# Meeting an Exposed Phenylalanine: A Minibinder on a META Domain-Containing Protein

The target is a META domain-containing protein from Tateyamaria.

Target sequence: MIRQCILAAAIVAAAACKSTAAGSGYGGPDTVWRLTTIDGAPAQAKTTLTFPNPGRIAGRAPCNSYFGPLNGTFPRFDAPAIASTRRACPDRSLESRYFAALRAAKSATRNGDTLILSDGSGRQRAVFKRAE

Starting binder sequence: EDDYYFEVRRDEDGNKALYFKLRKDPEFDIEFVYYNGKMYLRIDGEESEPDADPEEVFRLMFGEEVYKEFMEEVERL

Predicted complex (target, then binder):
């Protein structure tokens, strides 16, 4: 036999698949990034960022859903415009800071399950953890 | 690469709107709507507010060729 010897090599390839996934930049279209830090301060985990297609971002902000174009490819991050719903939002300050961070970002860094967006001065504007 | 289509809809007074829709959207149903001389953006049927000119957002997301195709259909309304 055996396809099982191939599967044993595929167990090694599964570790390589992990390396390949880590090398794919933002991950796949089903990868969800949860916000943990905004401008150096802790943030709610309910804010998300996804990359559903090349050239687009989408997600959930604290109160609203959002989407927009994404220029460039990893590690360049350039979100020149954001459209969001207009749902009632008692505390809009976190949402406003989040959108400002997305617009200010110029680059991305990924370390495993951590994604960092930085502005042109190299300051970290948003830090995310990959959702399960 | 995008799989999109156009759809004409009418308001209560018979005014036409042209919808740009994606056939598949993995998370959200995103629409661009041209109505009464303006472009609007919707997410899951809710009006959204872009922080840039809606037509420029369209061009950034789908390119100039698709934008021209859409606007030619607007002219046929």
């Amino acid at each position: 036999m055996i396809r099982q010897c191939i599967l044993a090599a595929a167990i090694v390839a599964a570790a390589a698949c992990k390396s390949t996934a880590a090398g794919s930049g933002y991950g796949g279209p089903d990868t969800v990034w949860r916000l943990t830090t905004i401008d150096g301060a802790p943030a709610q985990a309910k804010t998300t960022l996804t990359f559903p297609n090349p050239g687009r971002i989408a997600g959930r902000a604290p109160c609203n859903s959002y989407f927009g174009p994404l220029n460039g490819t990893f590690p360049r991050f350039d979100a020149p415009a954001i459209a969001s719903t207009r749902r009632a939002c008692p505390d809009r300050s976190l949402e406003s800071r989040y959108f400002a961070a997305l617009r200010a970002a110029k680059s991305a860094t990924r370390n495993g399950d951590t994604l960092i967006l930085s502005d042109g001065s190299g300051r970290q504007r948003a830090v995310f953890k990959r959702a399960e | 690469e995008d799989d999109y289509y156009f759809e004409v809809r009418r308001d209560e007074d018979g005014n036409k709107a042209l919808y740009f829709k994606l056939r598949k959207d993995p998370e959200f149903d995103i629409e661009f709507v041209y109505y009464n001389g303006k472009m609007y953006l919707r997410i899951d049927g809710e009006e959204s507010e872009p922080d840039a000119d809606p037509e420029e957002v369209f061009r950034l997301m789908f390119g100039e060729e698709v934008y021209k195709e859409f606007m030619e259909e607007v002219e046929r309304l």

Every structure and every effect on binding described here was computed by a structure prediction model, so each is at best a reasonable guess and none has been measured.

## The loop before strand 3

The variant p.Glu27Pro was predicted to bind more tightly than the starting design, and it became the reference. Residue 27 lies in the binder loop leading into strand 3. Glu27 had only grazed the target's Thr50, Gly59 and Arg60, whereas Pro27 rested against the target's Ala58. The whole binder also shifted slightly: Glu46 gained contact with the target's Arg87, while Phe28 let go of Arg60. A plausible reason is that a compact, nonpolar proline suits the small nonpolar surface of Ala58 better than a charged glutamate does.

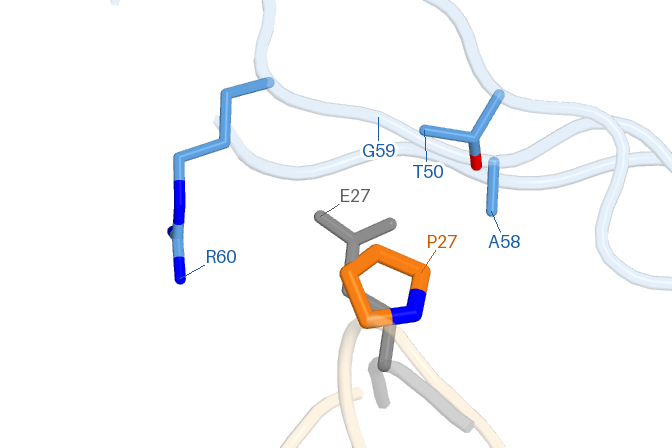
Close-up of p.Glu27Pro, with the old side chain in gray, the new one in orange and target residues Thr50, Ala58, Gly59 and Arg60 in blue. The close-ups each come from a single predicted structure, whose polar contacts are dashed; the text follows the consensus of the predictions, so the two can differ.

The variant p.Asp25Met came out far behind the reference in the prediction, so the reference stayed as it was. Two residues earlier in the same loop, Asp25 had formed a salt bridge with the target's Arg56. Met25 lay against Pro52, Arg56 and Phe67 of the target instead. Nearby, Ile43 gained contact with Ser84 and Phe62 with Arg56, but Glu46 lost Arg87. The new side chain touched more of the target than the old one, so the likeliest cost is the lost charge pairing with Arg56.

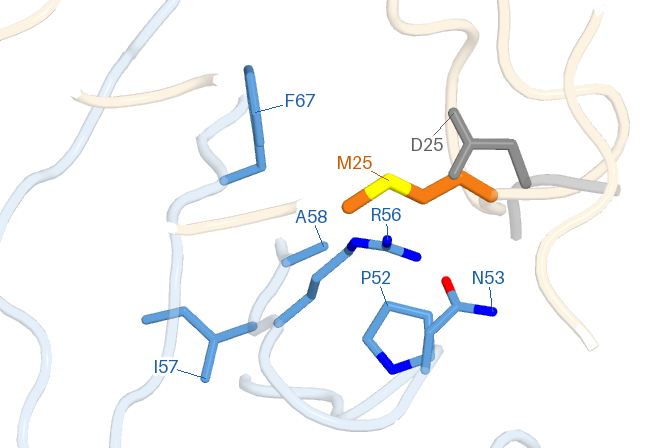
Close-up of p.Asp25Met, showing target residues Pro52, Asn53, Arg56, Ile57, Ala58 and Phe67.

## From strand 3 to the helix

The variant p.Leu41Trp + p.Ala52Glu + p.Met61Tyr was much less likely to bind, by the model, and the reference was kept. In the reference, Leu41 on strand 4 sat against the target's Phe67, Ala52 made only slight contact with Ala81, and Met61 on the helix covered Arg56, Phe67, Gly68 and Pro69. For the variant, the model could not place the binder on the target with any confidence. There are therefore no new contacts to interpret, and the three changes cannot be told apart.

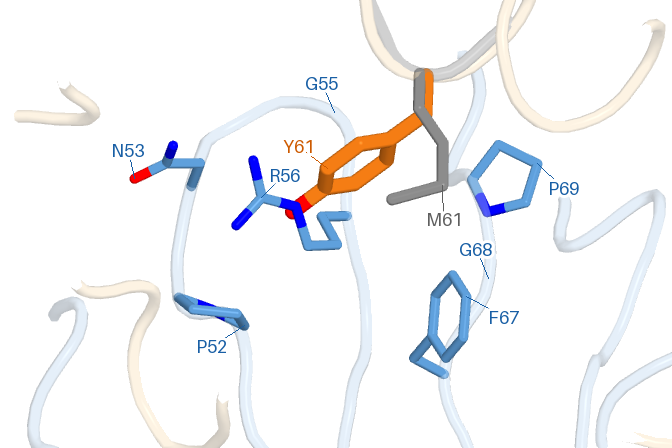
Close-up of p.Met61Tyr, with the variant laid onto the earlier design's pose and target residues Pro52, Asn53, Gly55, Arg56, Phe67, Gly68 and Pro69 drawn.

The variant p.Phe28His was predicted to bind about as well as the reference, which was left unchanged with Phe28 in place. Phe28, at the end of the loop before strand 3, had lain against the target's Ala58, Gly59 and Ser65. His28 kept Ser65, and its side chain formed hydrogen bonds to the backbone of Gly59 and Tyr66. Ile43 gained Ser84, while Glu46 lost Arg87. Polar contacts seem to have made up for the greasy surface given away.

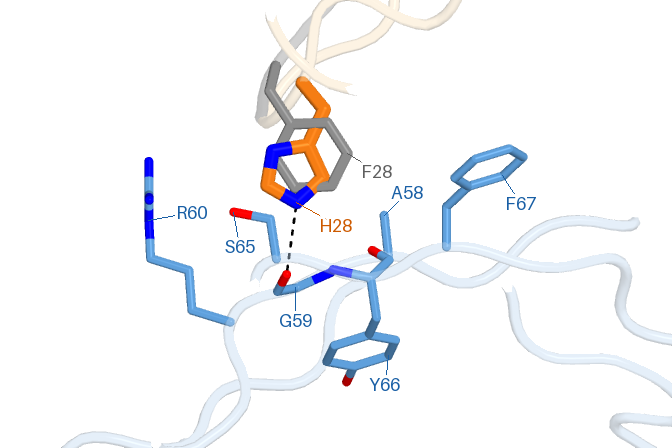
Close-up of p.Phe28His, showing target residues Ala58, Gly59, Arg60, Ser65, Tyr66 and Phe67.

The variant p.Glu1Gln + p.Ile30Val + p.Glu49Arg was expected to reduce affinity severely, and the reference stood. Residue 1 had no steady contact with the target before or after. On strand 3, Val30 still met the target's Phe67, as Ile30 had. In the loop after strand 4, Arg49 kept the backbone pairing with Ser84 and contact with Arg86, and it added another hydrogen bond to Ser84. Its salt bridge, however, was now with the target's Glu95 rather than with Arg86. The binder shifted: Phe28 lost Gly59, Phe32 lost Phe67, and Ile43 exchanged Ser65 for Ala83 and Ser84. Placing a positive charge beside Arg86 may have contributed, though the three changes were not separated.

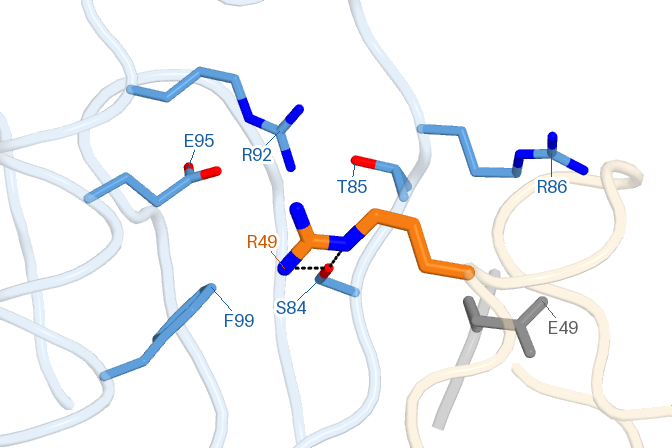
Close-up of p.Glu49Arg, showing target residues Ser84, Thr85, Arg86, Arg92, Glu95 and Phe99.

The variant p.Phe28His + p.Ser48Ala + p.Val57Phe came out ahead of the reference in the prediction and replaced it. His28 again touched Ser65 and bonded to the backbone of the target's Gly59 and Tyr66. In the loop after strand 4, Ser48 had touched Ser84, while Ala48 touched Thr85. The broadest difference was on the helix, where Val57 had only brushed Pro69 and Ala81. Phe57 reached Phe67, Gly68, Pro69, Ala81, Ile82 and Ala83. Ile43 also gained Ser84. Since p.Phe28His alone had made no real difference, the gain probably involved one or both of the other changes, and the large aromatic surface of Phe57 is a reasonable candidate. Neither was tested alone.

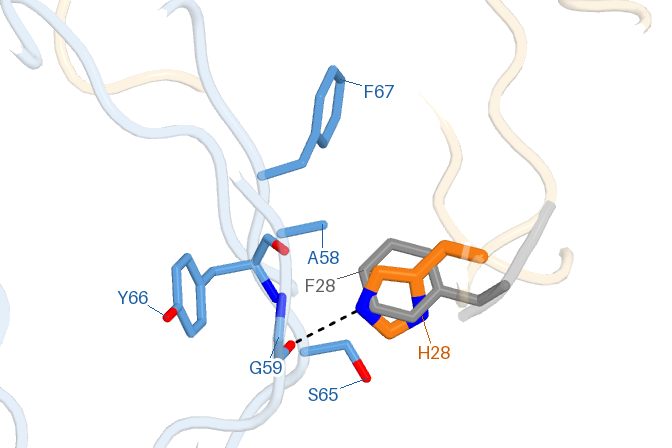
Close-up of p.Phe28His, as modelled together with p.Ser48Ala and p.Val57Phe, showing target residues Ala58, Gly59, Ser65, Tyr66 and Phe67.

## The acidic loop and strand 4

The variant p.Glu49Gln was level with the reference in predicted binding, and the reference kept Glu49. This residue sits in the loop after strand 4, where it paired backbone to backbone with the target's Ser84, lay against Arg86 and formed a salt bridge with it. Gln49 preserved everything except the salt bridge. The model apparently gives that one charge pair little weight, perhaps because the neutral side chain still covers Arg86.

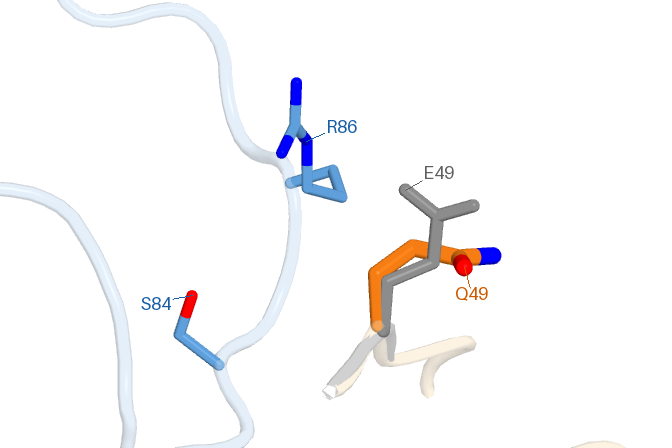
Close-up of p.Glu49Gln, showing target residues Ser84 and Arg86.

The variant p.Leu41Lys was predicted to bind more weakly than the reference, which was retained. Leu41, on strand 4, had rested on the target's Phe67, but Lys41 left that ring and lay against Ala83. Around it, Ala48 lost Thr85, Pro50 lost Ala83, and Asp51 lost its backbone pairing with Ile82. There were gains at the other end of the interface: the backbone of Lys24 bonded to Asn53, and Asp25 touched Pro52 and Arg56. A charged lysine is probably a poor replacement for a nonpolar leucine beside an aromatic ring.

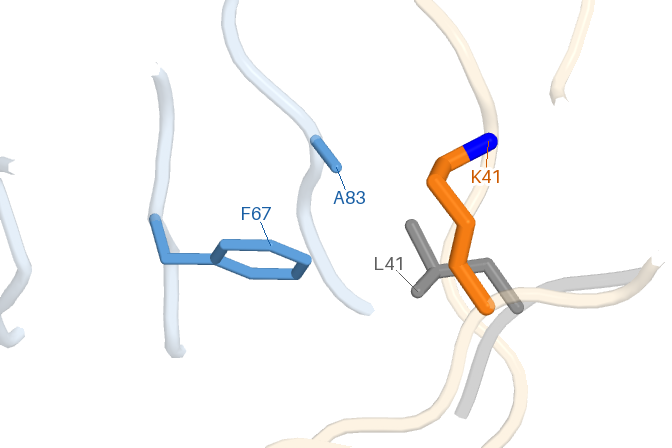
Close-up of p.Leu41Lys, showing target residues Phe67 and Ala83.

## The loop before strand 3 and its neighbours

The variant p.Asp25Met, now made in a reference carrying His28, Ala48 and Phe57, was predicted to bind more tightly and became the new reference. The same change had fared very badly in the earlier background. There, Asp25 had held a salt bridge with the target's Arg56; here it made no steady contact. Met25 again covered Pro52, Arg56 and Phe67. The backbone of Lys24 gained a hydrogen bond to Asn53, and Phe62 gained Arg56. The inference is that methionine now added nonpolar contact without costing a salt bridge.

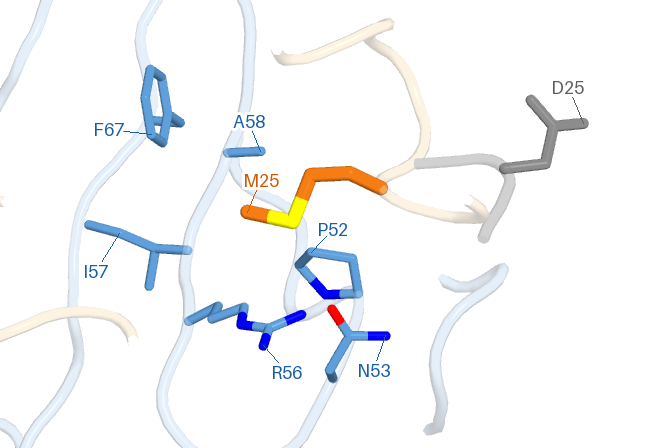
Close-up of p.Asp25Met, with the old binder laid onto the new pose and target residues Pro52, Asn53, Arg56, Ile57, Ala58 and Phe67 drawn.

The variant p.Ile30Val + p.Ile43Val + p.Met61Ile was less likely to bind than the reference, by the model, and was not carried forward. Val30 kept its hold on the target's Phe67. On strand 4, Ile43 had touched Ser65, Tyr66, Phe67, Ser84 and Thr85, but Val43 reached only Phe67 and Thr85. Ile61 kept Arg56, Phe67 and Pro69 and lost Gly68. Elsewhere, His28 gained a bond to the backbone of Tyr66, and Glu46 lost Thr85. The smaller side chain at 43 may have left part of the surface uncovered, but the changes came together and none can be singled out.

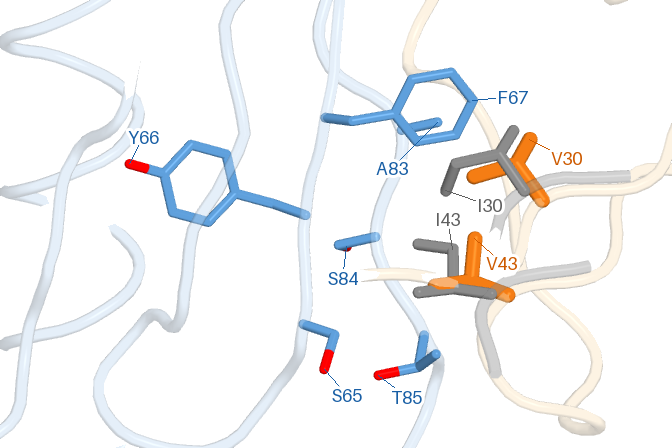
Close-up of p.Ile43Val and p.Ile30Val, showing target residues Ser65, Tyr66, Phe67, Ala83, Ser84 and Thr85.

The variant p.Pro27Phe was expected to reduce affinity, leaving the reference in place. Pro27 had nestled against the target's Ala58 and Gly59. Phe27 turned to a different patch, formed by the target's Asp30, Val32 and Thr50. Its neighbours suffered: Met25 lost Arg56, and His28 lost both its bond to the backbone of Gly59 and its contact with Ser65. The bulk of phenylalanine probably disturbed a loop that a compact proline had fitted.

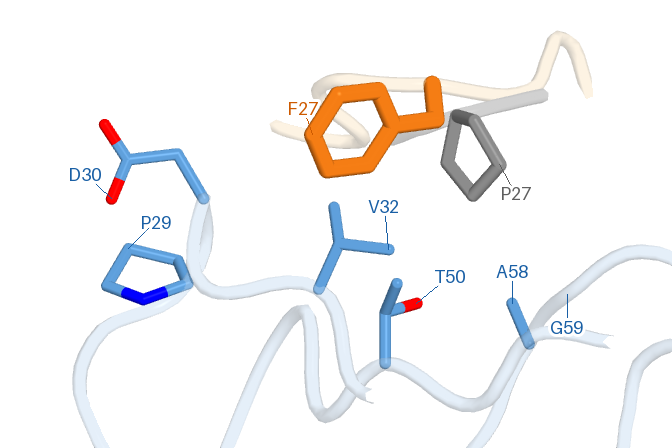
Close-up of p.Pro27Phe, showing target residues Pro29, Asp30, Val32, Thr50, Ala58 and Gly59.

The variant p.Pro26Met + p.Ile30Ala + p.Ala48His fell far behind the reference in the prediction, and the reference was unchanged. Pro26 had bonded through its backbone to the target's Thr50 and lain against Pro52; Met26 merely skimmed Pro52 and Asn53. Ala30 lost the contact with Phe67 that Ile30 had made. His48 held Ser84 and Thr85 and added Ala83. The binder moved, bringing Pro27 against Pro52 and giving Met61 a backbone hydrogen bond to Arg56. It lost Asp3's salt bridge with Arg56, Lys24's bond to Asn53 and Met25's contact with Pro52. Alanine is probably too small to fill isoleucine's place beside Phe67, although the separate contributions remain unknown.

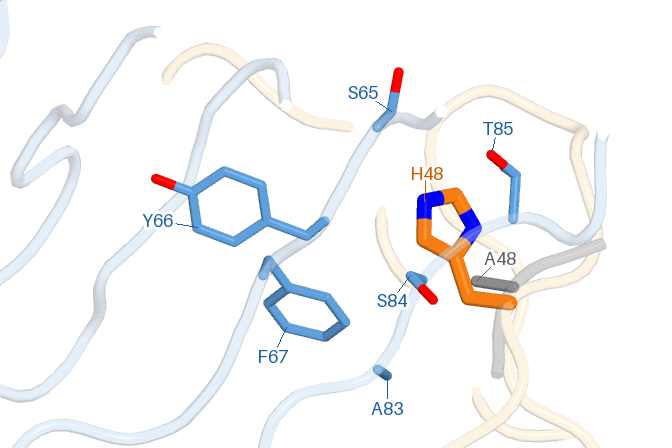
Close-up of p.Ala48His, with the old binder laid onto the new pose and target residues Ser65, Tyr66, Phe67, Ala83, Ser84 and Thr85 drawn.

The variant p.His28Asn was predicted to bind more weakly, so the reference kept its histidine. His28 had bonded to the backbone of the target's Gly59 and rested on Ser65. Asn28 came close to Ala58, Gly59, Ser65 and Tyr66 but made no firm contact with any of them. Ala48, farther away, lost Thr85. Asparagine is polar too, so its smaller size is the likelier reason that it did not replace histidine's contacts.

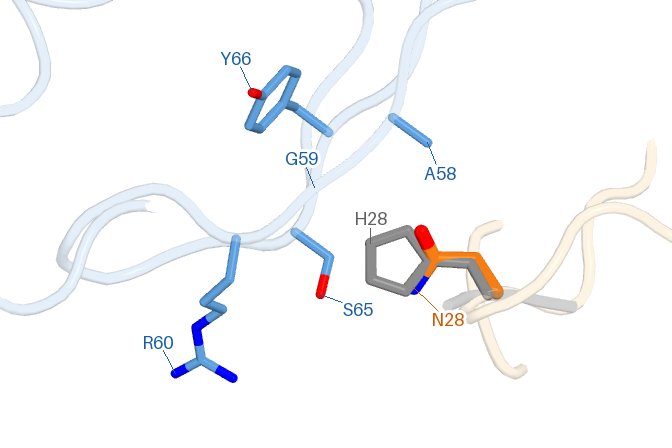
Close-up of p.His28Asn, showing target residues Ala58, Gly59, Arg60, Ser65 and Tyr66.

## The helix and strand 4

The variant p.Met61Tyr came out behind the reference in the prediction, and Met61 was kept. On the helix, Met61 had covered the target's Arg56, Phe67, Gly68 and Pro69. Tyr61 covered the same four residues and gained a backbone hydrogen bond to Arg56. Other changes were mixed: Asp2 took over from Asp3 in the salt bridge with Arg56, and His28 gained a bond to the backbone of Tyr66, while Lys24 lost Asn53 and Pro26 lost Pro52. The losses in the loop before strand 3 may matter, but the contacts do not clearly account for the result.

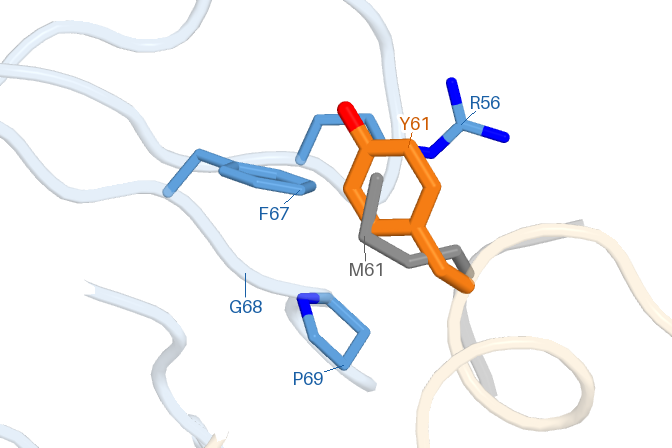
Close-up of p.Met61Tyr, showing target residues Arg56, Phe67, Gly68 and Pro69.

The variant p.Leu41Phe was predicted to match the reference closely, and the reference retained Leu41. Phe41 stayed on the target's Phe67, as Leu41 had, and also reached Ala83. Pro50 lost its own contact with Ala83. Both side chains are nonpolar and large enough to cover the ring, which may be why the exchange was neutral.

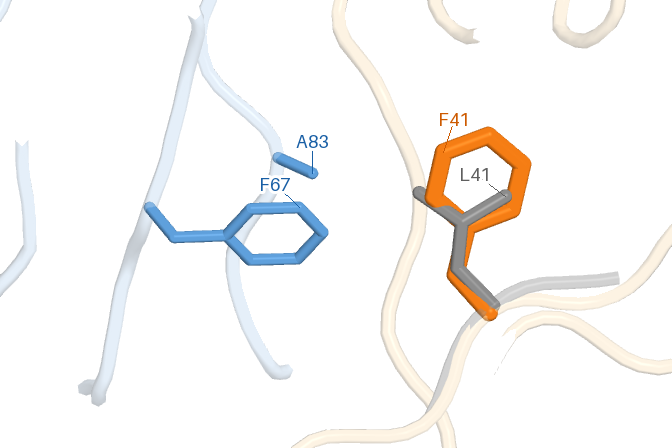
Close-up of p.Leu41Phe, showing target residues Phe67 and Ala83.

The variant p.Leu22Pro + p.Ile43Lys + p.Met61Trp was expected to reduce affinity sharply, and the reference remained. Leu22, on strand 2, had only grazed the target's Arg56; Pro22 had no steady contact. Lys43 kept Ser65, Phe67 and Thr85 but lost Tyr66 and Ser84. Trp61 kept all of Met61's contacts and gained a backbone hydrogen bond to Arg56. The binder shifted, bringing Ala48 against Phe67 but losing Asp3's salt bridge with Arg56, Lys24's bond to Asn53 and Met25's contact with Pro52. A positive charge in place of nonpolar Ile43 is a plausible part of the problem, but the three changes were not isolated.

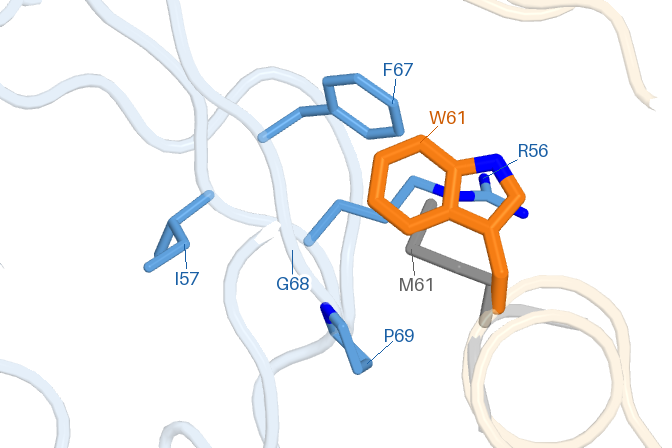
Close-up of p.Met61Trp, showing target residues Arg56, Ile57, Phe67, Gly68 and Pro69.

## The loop after strand 4

The variant p.Glu47His was neither more nor less likely to bind, by the model, and the reference kept Glu47. This residue sits in the loop after strand 4, where it had only light contact with the target's Thr85 and Arg86. His47 touched the same two residues just as lightly. A side chain so little engaged probably has little influence.

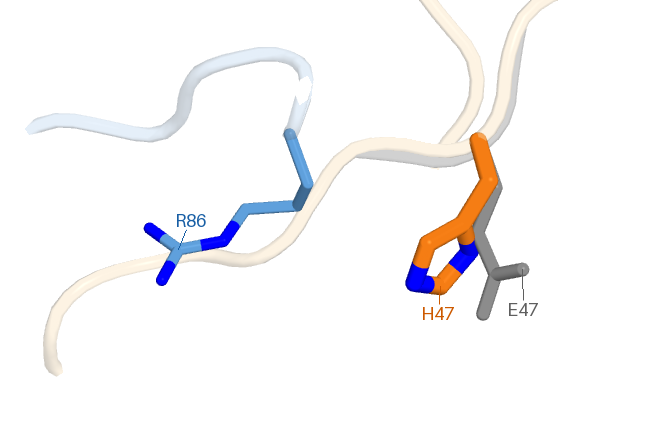
Close-up of p.Glu47His, showing target residue Arg86.

The variant p.Pro50Gly was predicted to bind more weakly than the reference, which was not replaced. Pro50, in the same loop, had rested on the target's Ala83. Gly50 only brushed Ile82 and Ala83. Ala48 also lost Thr85, and Phe57 lost Gly68. Glycine has no side chain to fill proline's place, which is probably why the contact faded.

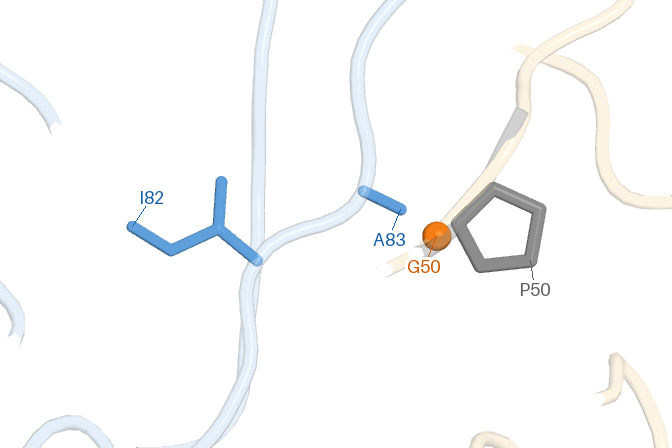
Close-up of p.Pro50Gly, showing target residues Ile82 and Ala83.

The variant p.Glu46Leu left predicted binding essentially unchanged, and the reference was kept. Glu46, at the start of this loop, had touched the target's Thr85 and formed a salt bridge with Arg87. Leu46 kept Thr85 and gave up the salt bridge, while neighbouring Glu47 gained one with Arg86. That new charge pair may have offset the lost one.

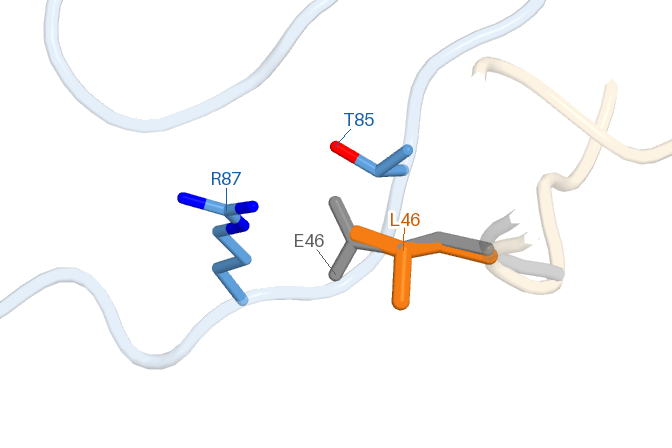
Close-up of p.Glu46Leu, showing target residues Thr85 and Arg87.

## The complete interface

The best design overall was the reference established by the second p.Asp25Met variant. It differs from the start by p.Asp25Met + p.Glu27Pro + p.Phe28His + p.Ser48Ala + p.Val57Phe, and it is predicted to bind far more tightly than the starting design.

Best binder sequence: EDDYYFEVRRDEDGNKALYFKLRKMPPHDIEFVYYNGKMYLRIDGEEAEPDADPEEFFRLMFGEEVYKEFMEEVERL

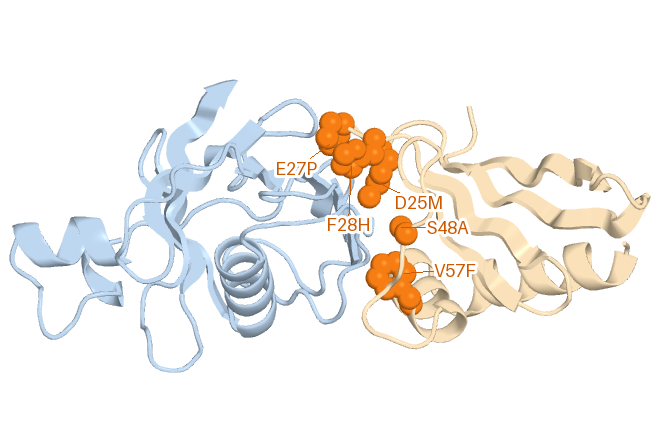
The whole complex of the best design, with the target in pale blue, the binder in pale orange and the side chains that differ from the start as orange spheres.

## What this target wants from a binder

The predictions favor a nonpolar surface built around the target's Phe67. Ile30, Phe32, Leu41, Ile43, Phe57 and Met61 all touch that ring, and Leu60 extends the surface over Pro69 and Pro80. At 41, leucine and phenylalanine serve equally well, while lysine is unfavorable. At 43, isoleucine is the safe choice; valine and lysine appeared only in losing combinations. At 30, valine keeps the contact and alanine loses it, but neither was tested alone. Methionine is preferred to tyrosine at 61, even though tyrosine keeps the same neighbours. A large aromatic at 57 looks valuable, with the caution that it arrived alongside other changes.

The loop before strand 3 calls for close fitting. Proline at 27 is favored over both glutamate and phenylalanine. Position 28 accepts phenylalanine or histidine, but asparagine is too weakly engaged. Methionine at 25 helps only when it does not displace a working salt bridge with the target's Arg56, so this position should be judged again whenever its surroundings change.

The loop after strand 4 faces the target's Arg86, Arg87 and Arg103, and acidic residues suit it, yet single charges are not all essential. Glutamine at 49, histidine at 47 and leucine at 46 were each tolerated. Arginine at 49 is best avoided, though its poor showing came in combination. Proline at 50 should stay, since glycine gives up its contact. Asp51, which pairs with Arg103 and bonds to Ile82, was never varied; keeping it is prudent rather than proven.

In short, the predictions favor covering Phe67 with nonpolar side chains, keeping the flanking loops compact, and keeping positive charge away from both the ring and the arginines.